Interviewer: What is the target?

Designer: A DUF4144 domain-containing protein from Thaumasiovibrio subtropicus, possibly just one domain of it. The site lies toward its C-terminus, across helices and loops. The structures are computed, and every effect on binding comes from calculation rather than experiment.

Interviewer: The target sequence is: MIGTPQWPCILKLEGDDELLYLHDAQTFVDECKALMTTAGDRVIDSMGQSYSIDLNGEDTPILSPLKTVYTAYQLSQLIQAHEFSKAQVCLTKIQFAAVADAIAALAFSE

The starting antibody Fv, numbered sequentially along each chain, is: VH: EVKLQESGPSLVKPSQTLSLTCSVTGDSSKSKFMSWIRQFPGNRLEYMGFVHVGMSPDYNPSLKSRISITRDTSKNQYYLDLNSVTTEDTAVYYCANNGFVYWGQGTTVTVSS VL: DIELTQSPATLSVTPGNSVSISCRASQSVYHEQYGNGLFWYQQKSHESPRLLIKYASTLASGIPSRFSGSGSGTDFTLSINSVETEDLAVYFCQQITEDNITFGGGTKLEIK

This is the structural model for those sequences.
Amino acid sequence: MIGTPQWPCILKLEGDDELLYLHDAQTFVDECKALMTTAGDRVIDSMGQSYSIDLNGEDTPILSPLKTVYTAYQLSQLIQAHEFSKAQVCLTKIQFAAVADAIAALAFSE
Amino acid sequence: EVKLQESGPSLVKPSQTLSLTCSVTGDSSKSKFMSWIRQFPGNRLEYMGFVHVGMSPDYNPSLKSRISITRDTSKNQYYLDLNSVTTEDTAVYYCANNGFVYWGQGTTVTVSS
Amino acid sequence: DIELTQSPATLSVTPGNSVSISCRASQSVYHEQYGNGLFWYQQKSHESPRLLIKYASTLASGIPSRFSGSGSGTDFTLSINSVETEDLAVYFCQQITEDNITFGGGTKLEIK
């Protein structure tokens, strides 16, 4: 695997405001098998590092680091859009102090 | 579906701290995000603040020096503390989810000496 | 702070007639991504508020189609076509913006 993201991560599909929570590398692989990814799709790790998704190996997707590093503000905007996609209401006062906090907020209590 | 229930004292003396609890049952995924709102005699509604997993609470600036909103994830409960109350804090207190779609029943608090 | 002014304060109507309630914001509630952050609520006696309208014009789930919302920027209207007796309530507008969250003063709808 090229790139070693800081887990947990989020998966942002191009054109879709609903974010997917990726606890670990196996969760990432499982989601890629369930979804048809595109060149515009991104993984964002707990440090804000973004990754592109490539099918470079046999049946195993590869994460390649991009130049873009997301800020806590940018992640907060992604969380707002995610909440809006689910509830059709968004509290635009949602703001996180760190990227890791924003990603952790997507984890479901079950 | 989510159900919200406020609880706490119905009478508080001036200068004391008003402490309320919002208990959540049902679909806990709908309760990541909790707001507090109060309704004064005469129907006026005032947003007080909210708390979300992973973020510092947001407060109405008019209350920021006296208010604390916290969460206990293990009990699925949210708490409101309002310090140094006066008779002007007499109101019905509600909790509501992030979209203000589900509101609790409300609890009436009277501040009187 | 964004102030919301509702008018009228009280409105009396015969069942079957239509009514409109105004909410005017002291500054725009528009968000480029989400639209007009303006919401309408119904509160019946001894009940908590019930969401009617989202983002100025989108009907909330389970709300009868006789309710509708319109407007943009600073001027908004809640309309109730063919008022029914169960519509007796106080109606509130609310705005949600990045800066704050505020409510209008309410409009009491009375049924004659």

How do they meet?

Designer: The antibody surrounds the target loop from V89 to F96. Heavy-chain aromatics cover L91 and I94, and heavy-chain D58 forms a salt bridge with K93. Light-chain tyrosines lie against target F84, while CDR-L3 hydrogen-bonds to T92 and K93. This is our initial template, the design each change is made on and compared with until a better one replaces it.

Interviewer: What happens with light-chain E98D?

Designer: Predicted affinity falls. In CDR-L3, E98 rests against target T92 and hydrogen-bonds to it through its own backbone. Aspartate makes a hydrogen bond there but loses the packing, perhaps because it is a carbon shorter. Heavy-chain M55 also loses target Q95.

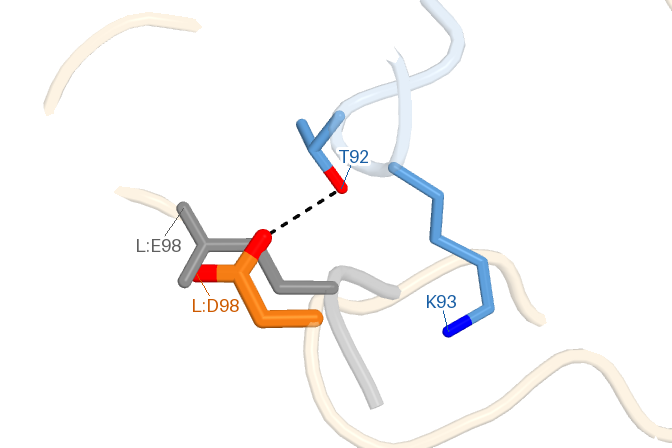
Light-chain E98D beside target T92 and K93, with the old side chain gray, the new one orange and target residues blue. In every panel, a dashed line is a polar contact in that particular model; the text goes by what most predictions agree on, which may be fewer bonds.

Interviewer: And light-chain Y34L + E98D?

Designer: A large predicted loss, with no reliable structure to inspect. Y34 in CDR-L1 normally touches target Q80, A81, F84, C90 and T92 and hydrogen-bonds to the A81 backbone. Leucine has neither its ring nor its hydroxyl. Since E98D alone costs less, removing the tyrosine probably adds to the damage.

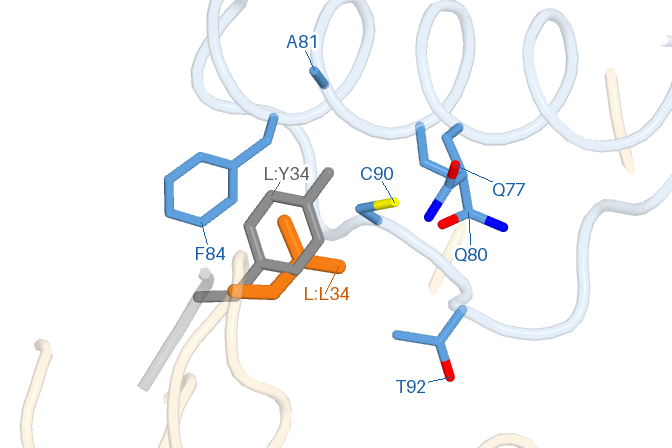
Light-chain Y34L with target Q80, A81, F84, C90 and T92.

Interviewer: What about light-chain Y55L?

Designer: It ranks worse. This CDR-L2 tyrosine lies against target F84 and V89 and hydrogen-bonds to the C90 backbone. Leucine keeps only F84, and contacts with target L91 and K93 disappear elsewhere. A new bond from light-chain K54 to the target A87 backbone apparently cannot compensate.

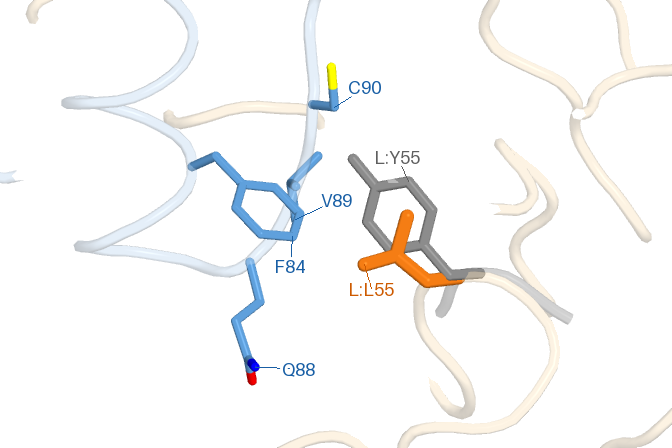
Light-chain Y55L with target F84, V89 and C90.

Interviewer: How does heavy-chain D58I + light-chain E98Q fare?

Designer: Predicted affinity decreases sharply, and the complex cannot be modelled with confidence. Isoleucine cannot form the salt bridge that D58, in CDR-H2, makes with target K93, while glutamine removes a negative charge beside T92. The lost bridge is a plausible cause, but neither change appears alone.

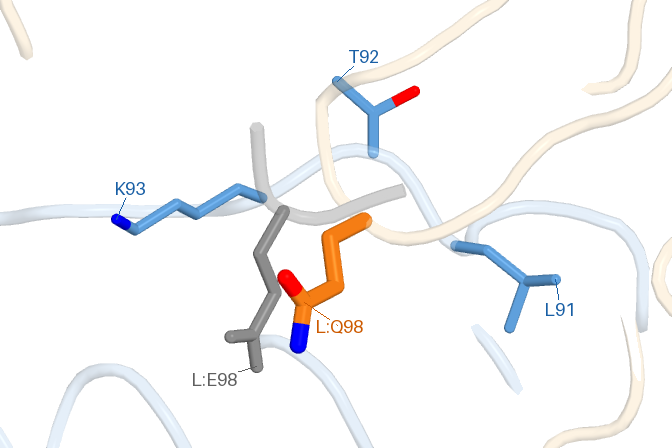
Light-chain E98Q with target L91, T92 and K93.

Interviewer: And heavy-chain V53P + G99Y?

Designer: Predicted affinity rises, making this the template. In CDR-H2, proline keeps valine's contact with target A105 and adds F108. In CDR-H3, glycine only grazes target V89, whereas tyrosine hydrogen-bonds to E83 and nestles against A87, V89, C90, L91 and I94. It seems to fill an empty, largely hydrophobic space, though the credit belongs to the pair.

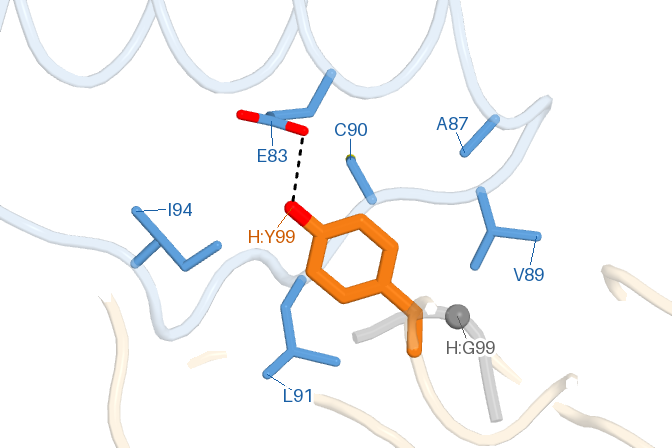
Heavy-chain G99Y with target E83, A87, V89, C90, L91 and I94.

Interviewer: What does light-chain G37Q do?

Designer: It brings a predicted gain and is carried forward. The CDR-L1 glycine has no consistent target contact, while glutamine reaches far enough to hydrogen-bond with target T92. That bond may explain the gain, even as heavy-chain Y99 loses touch with target I94.

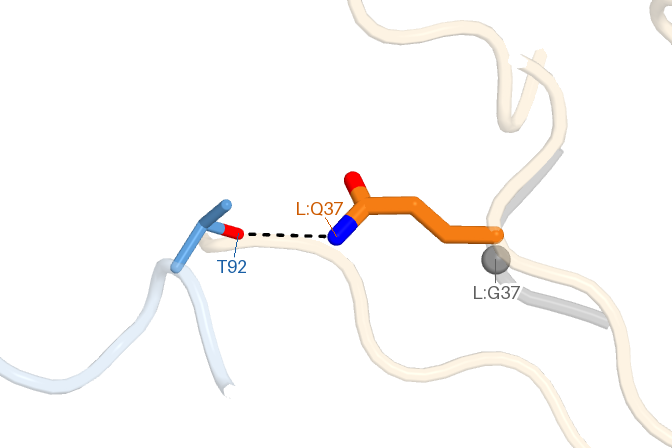
Light-chain G37Q with target T92.

Interviewer: Suppose we make heavy-chain F50D.

Designer: It is predicted to bind far worse. In the template, this CDR-H2 ring covers target L91, K93 and I94. Aspartate trades all that for a salt bridge to K93, and neighbouring contacts go too, including heavy-chain H52's hydrogen bond to target E83. A small charged group probably makes a poor cover for leucine and isoleucine.

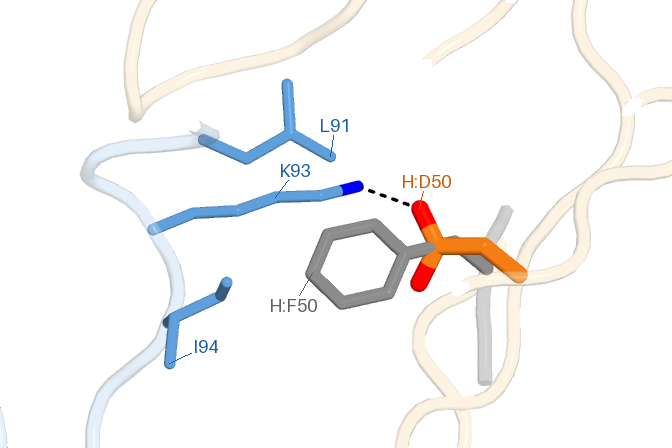
Heavy-chain F50D with target L91, K93 and I94.

Interviewer: What about heavy-chain Y99M?

Designer: Predicted affinity falls. Methionine still meets target V89, C90 and L91, but gives up A87 and E83, including the hydrogen bond. Heavy-chain F100 and light-chain F39 also lose their contacts. Hydrophobicity alone seems insufficient here, where tyrosine offers both a broad ring and a polar tip.

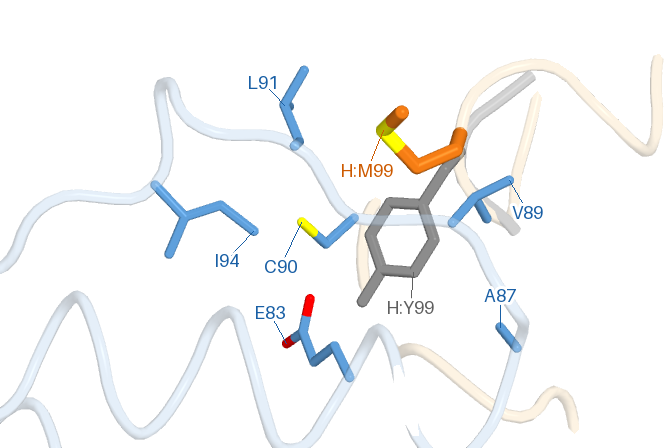
Heavy-chain Y99M with target E83, A87, V89, C90, L91 and I94.

Interviewer: And light-chain E98D on the current template?

Designer: This time it ranks about the same, and E98 stays. Aspartate keeps the packing against target T92 and the backbone bond to K93, and adds hydrogen bonds to both residues. However, light-chain Q37 loses its bond to T92, so the effects may cancel. The same change can fare differently in different surroundings.

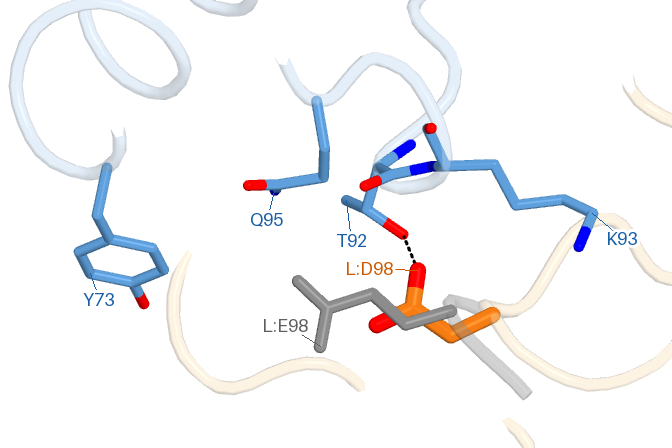
Light-chain E98D with target T92, K93 and Q95.

Interviewer: How about light-chain F39Y + Y55L?

Designer: That gives a predicted loss. At position 39 in CDR-L1, tyrosine touches target V89 just as phenylalanine does, with no new hydrogen bond. L55 again forfeits target V89 and the C90 backbone bond, while other contacts shift in both directions. Y55L is the likelier cause, given its earlier result alone.

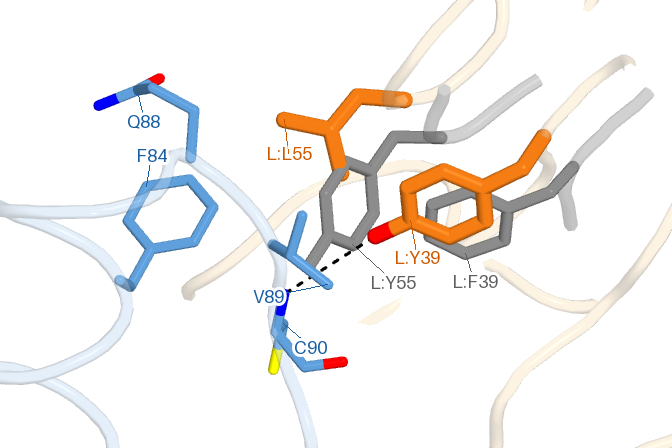
Light-chain F39Y + Y55L with target F84, V89 and C90.

Interviewer: And heavy-chain H52S + light-chain Q37R?

Designer: It ranks much worse, with no trustworthy binding arrangement. H52 in CDR-H2 hydrogen-bonds to target E83 and touches I94, and Q37 bonds to target T92. Serine may leave a gap, and arginine may be too bulky or unwelcome near target K93, but their effects cannot be separated.

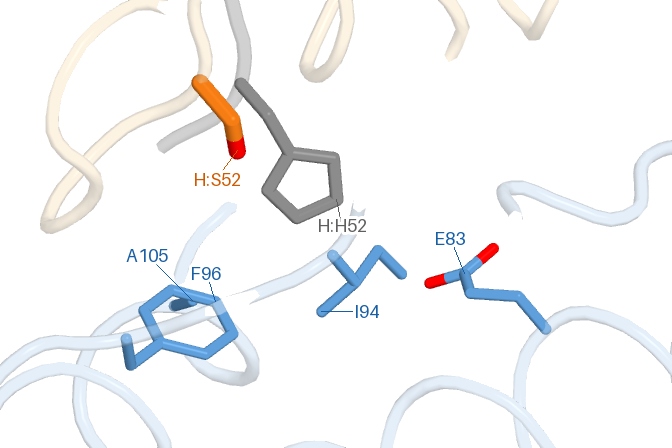
Heavy-chain H52S with target E83, I94 and F96.

Interviewer: What happens with heavy-chain H52F?

Designer: Predicted affinity increases, and this becomes the template. Phenylalanine gives up the hydrogen bond to target E83, but still touches E83 and I94 and now reaches I79 and F96. Heavy-chain Y99 regains target I94, and heavy-chain S29 meets E110, although light-chain Q37 loses its T92 bond. This pocket appears to value hydrophobic filling above histidine's polar contact.

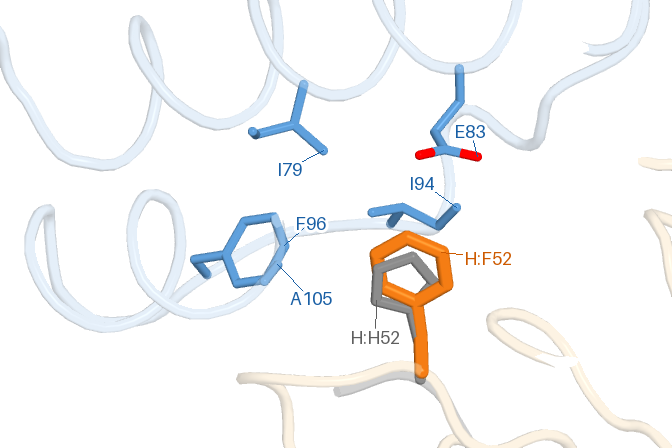
Heavy-chain H52F with target I79, E83, I94 and F96.

Interviewer: And heavy-chain N98D?

Designer: Predicted affinity is essentially unchanged, so N98 remains. Either residue at this CDR-H3 position only brushes target A87, and the added charge finds no target partner. Heavy-chain S29 and F100 lose contacts without evident cost.

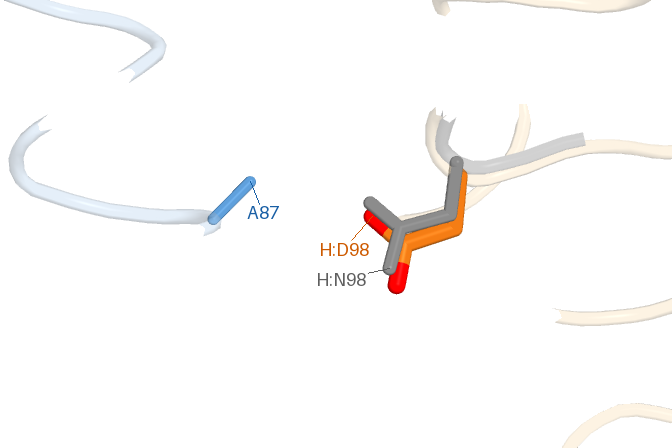
Heavy-chain N98D with target A87.

Interviewer: What about heavy-chain G54L + M55Y?

Designer: The design is predicted to bind worse. In CDR-H2, leucine meets target D101, A104 and A105, where glycine hardly makes contact. Tyrosine keeps methionine's contacts with target I94 and F96, adding Q95 and a bond to the K93 backbone. Yet heavy-chain Y99 loses target I94, and heavy-chain F100 loses L91. The bulk may disturb the central fit, or the loop may need glycine's flexibility; the contacts do not settle it.

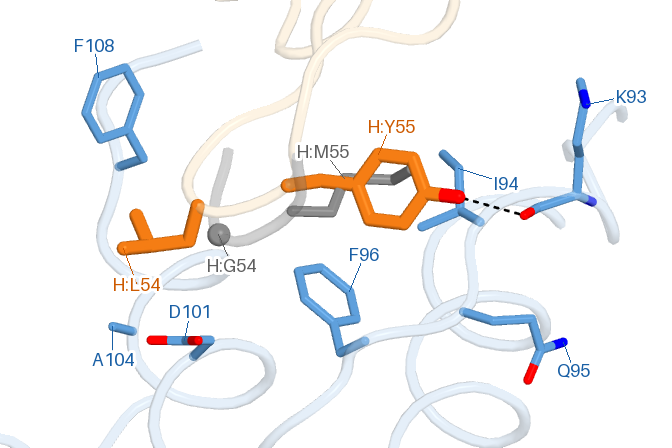
Heavy-chain G54L + M55Y with target K93, I94, Q95, F96, D101 and A104.

Interviewer: How does light-chain I96L do?

Designer: It ranks about level, and the template stands. Both isomers rest against target L91 from CDR-L3, suggesting that either shape fits. Light-chain Q37 recovers its bond to target T92 and light-chain I101 reaches L91, without a clear predicted gain.

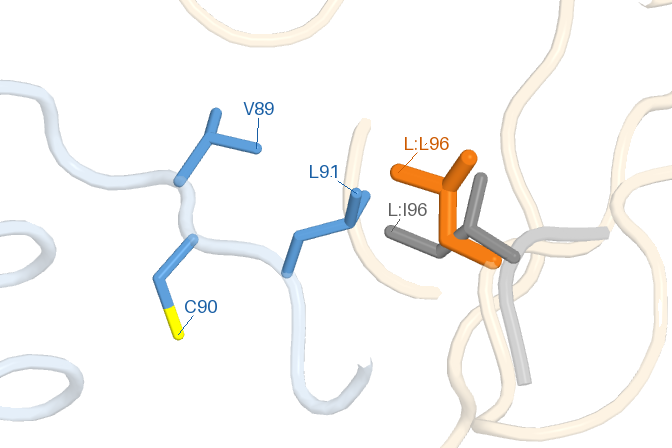
Light-chain I96L with target V89, C90 and L91.

Interviewer: And heavy-chain K32I?

Designer: Predicted affinity holds roughly steady, so the change is not kept. Isoleucine preserves this CDR-H1 position's contact with target F108 but loses lysine's salt bridge to E83. That bridge seems to contribute little.

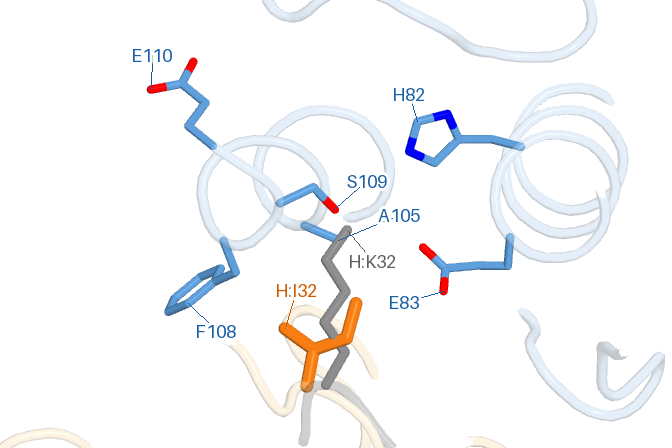
Heavy-chain K32I with target E83 and F108.

Interviewer: Which design is best overall?

Designer: The one carrying heavy-chain H52F + V53P + G99Y and light-chain G37Q. It ranks far better than the start, with a confidently modelled interface.

Its sequence is: VH: EVKLQESGPSLVKPSQTLSLTCSVTGDSSKSKFMSWIRQFPGNRLEYMGFVFPGMSPDYNPSLKSRISITRDTSKNQYYLDLNSVTTEDTAVYYCANNYFVYWGQGTTVTVSS VL: DIELTQSPATLSVTPGNSVSISCRASQSVYHEQYGNQLFWYQQKSHESPRLLIKYASTLASGIPSRFSGSGSGTDFTLSINSVETEDLAVYFCQQITEDNITFGGGTKLEIK

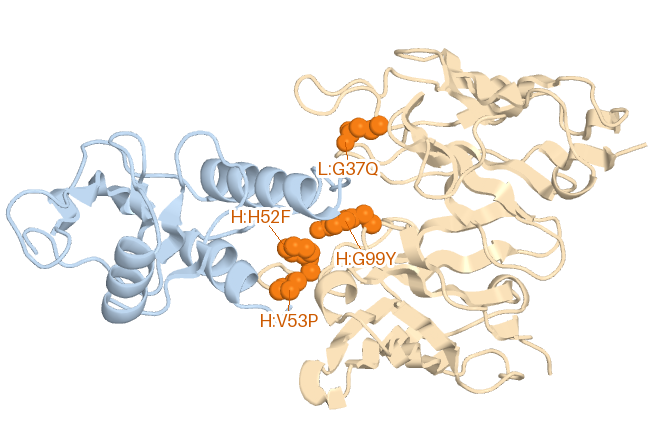
The final complex, with the target pale blue, the binder pale orange and side chains that differ from the start as orange spheres.

Interviewer: So what does this target want from a binder?

Designer: The predictions favor aromatic cover around its V89 to F96 loop. On the heavy chain, that means F50 over target L91 and I94, F52 against I79 and F96, and Y99 spanning the hydrophobic loop while bonding to E83. On the light chain, Y34 and Y55 flank target F84 and hydrogen-bond to the target backbone.

They also favor keeping heavy-chain D58 opposite target K93 and P53 beside F108, though neither is isolated, and light-chain Q37, though its T92 bond comes and goes. Heavy-chain 32 and 98 and light-chain 96 tolerate the substitutions shown. Avoid replacing the central rings with aliphatic or charged side chains, or enlarging heavy-chain 54 and 55 together. An extra salt bridge or hydrogen bond is no guarantee of a predicted gain, especially when central packing is lost.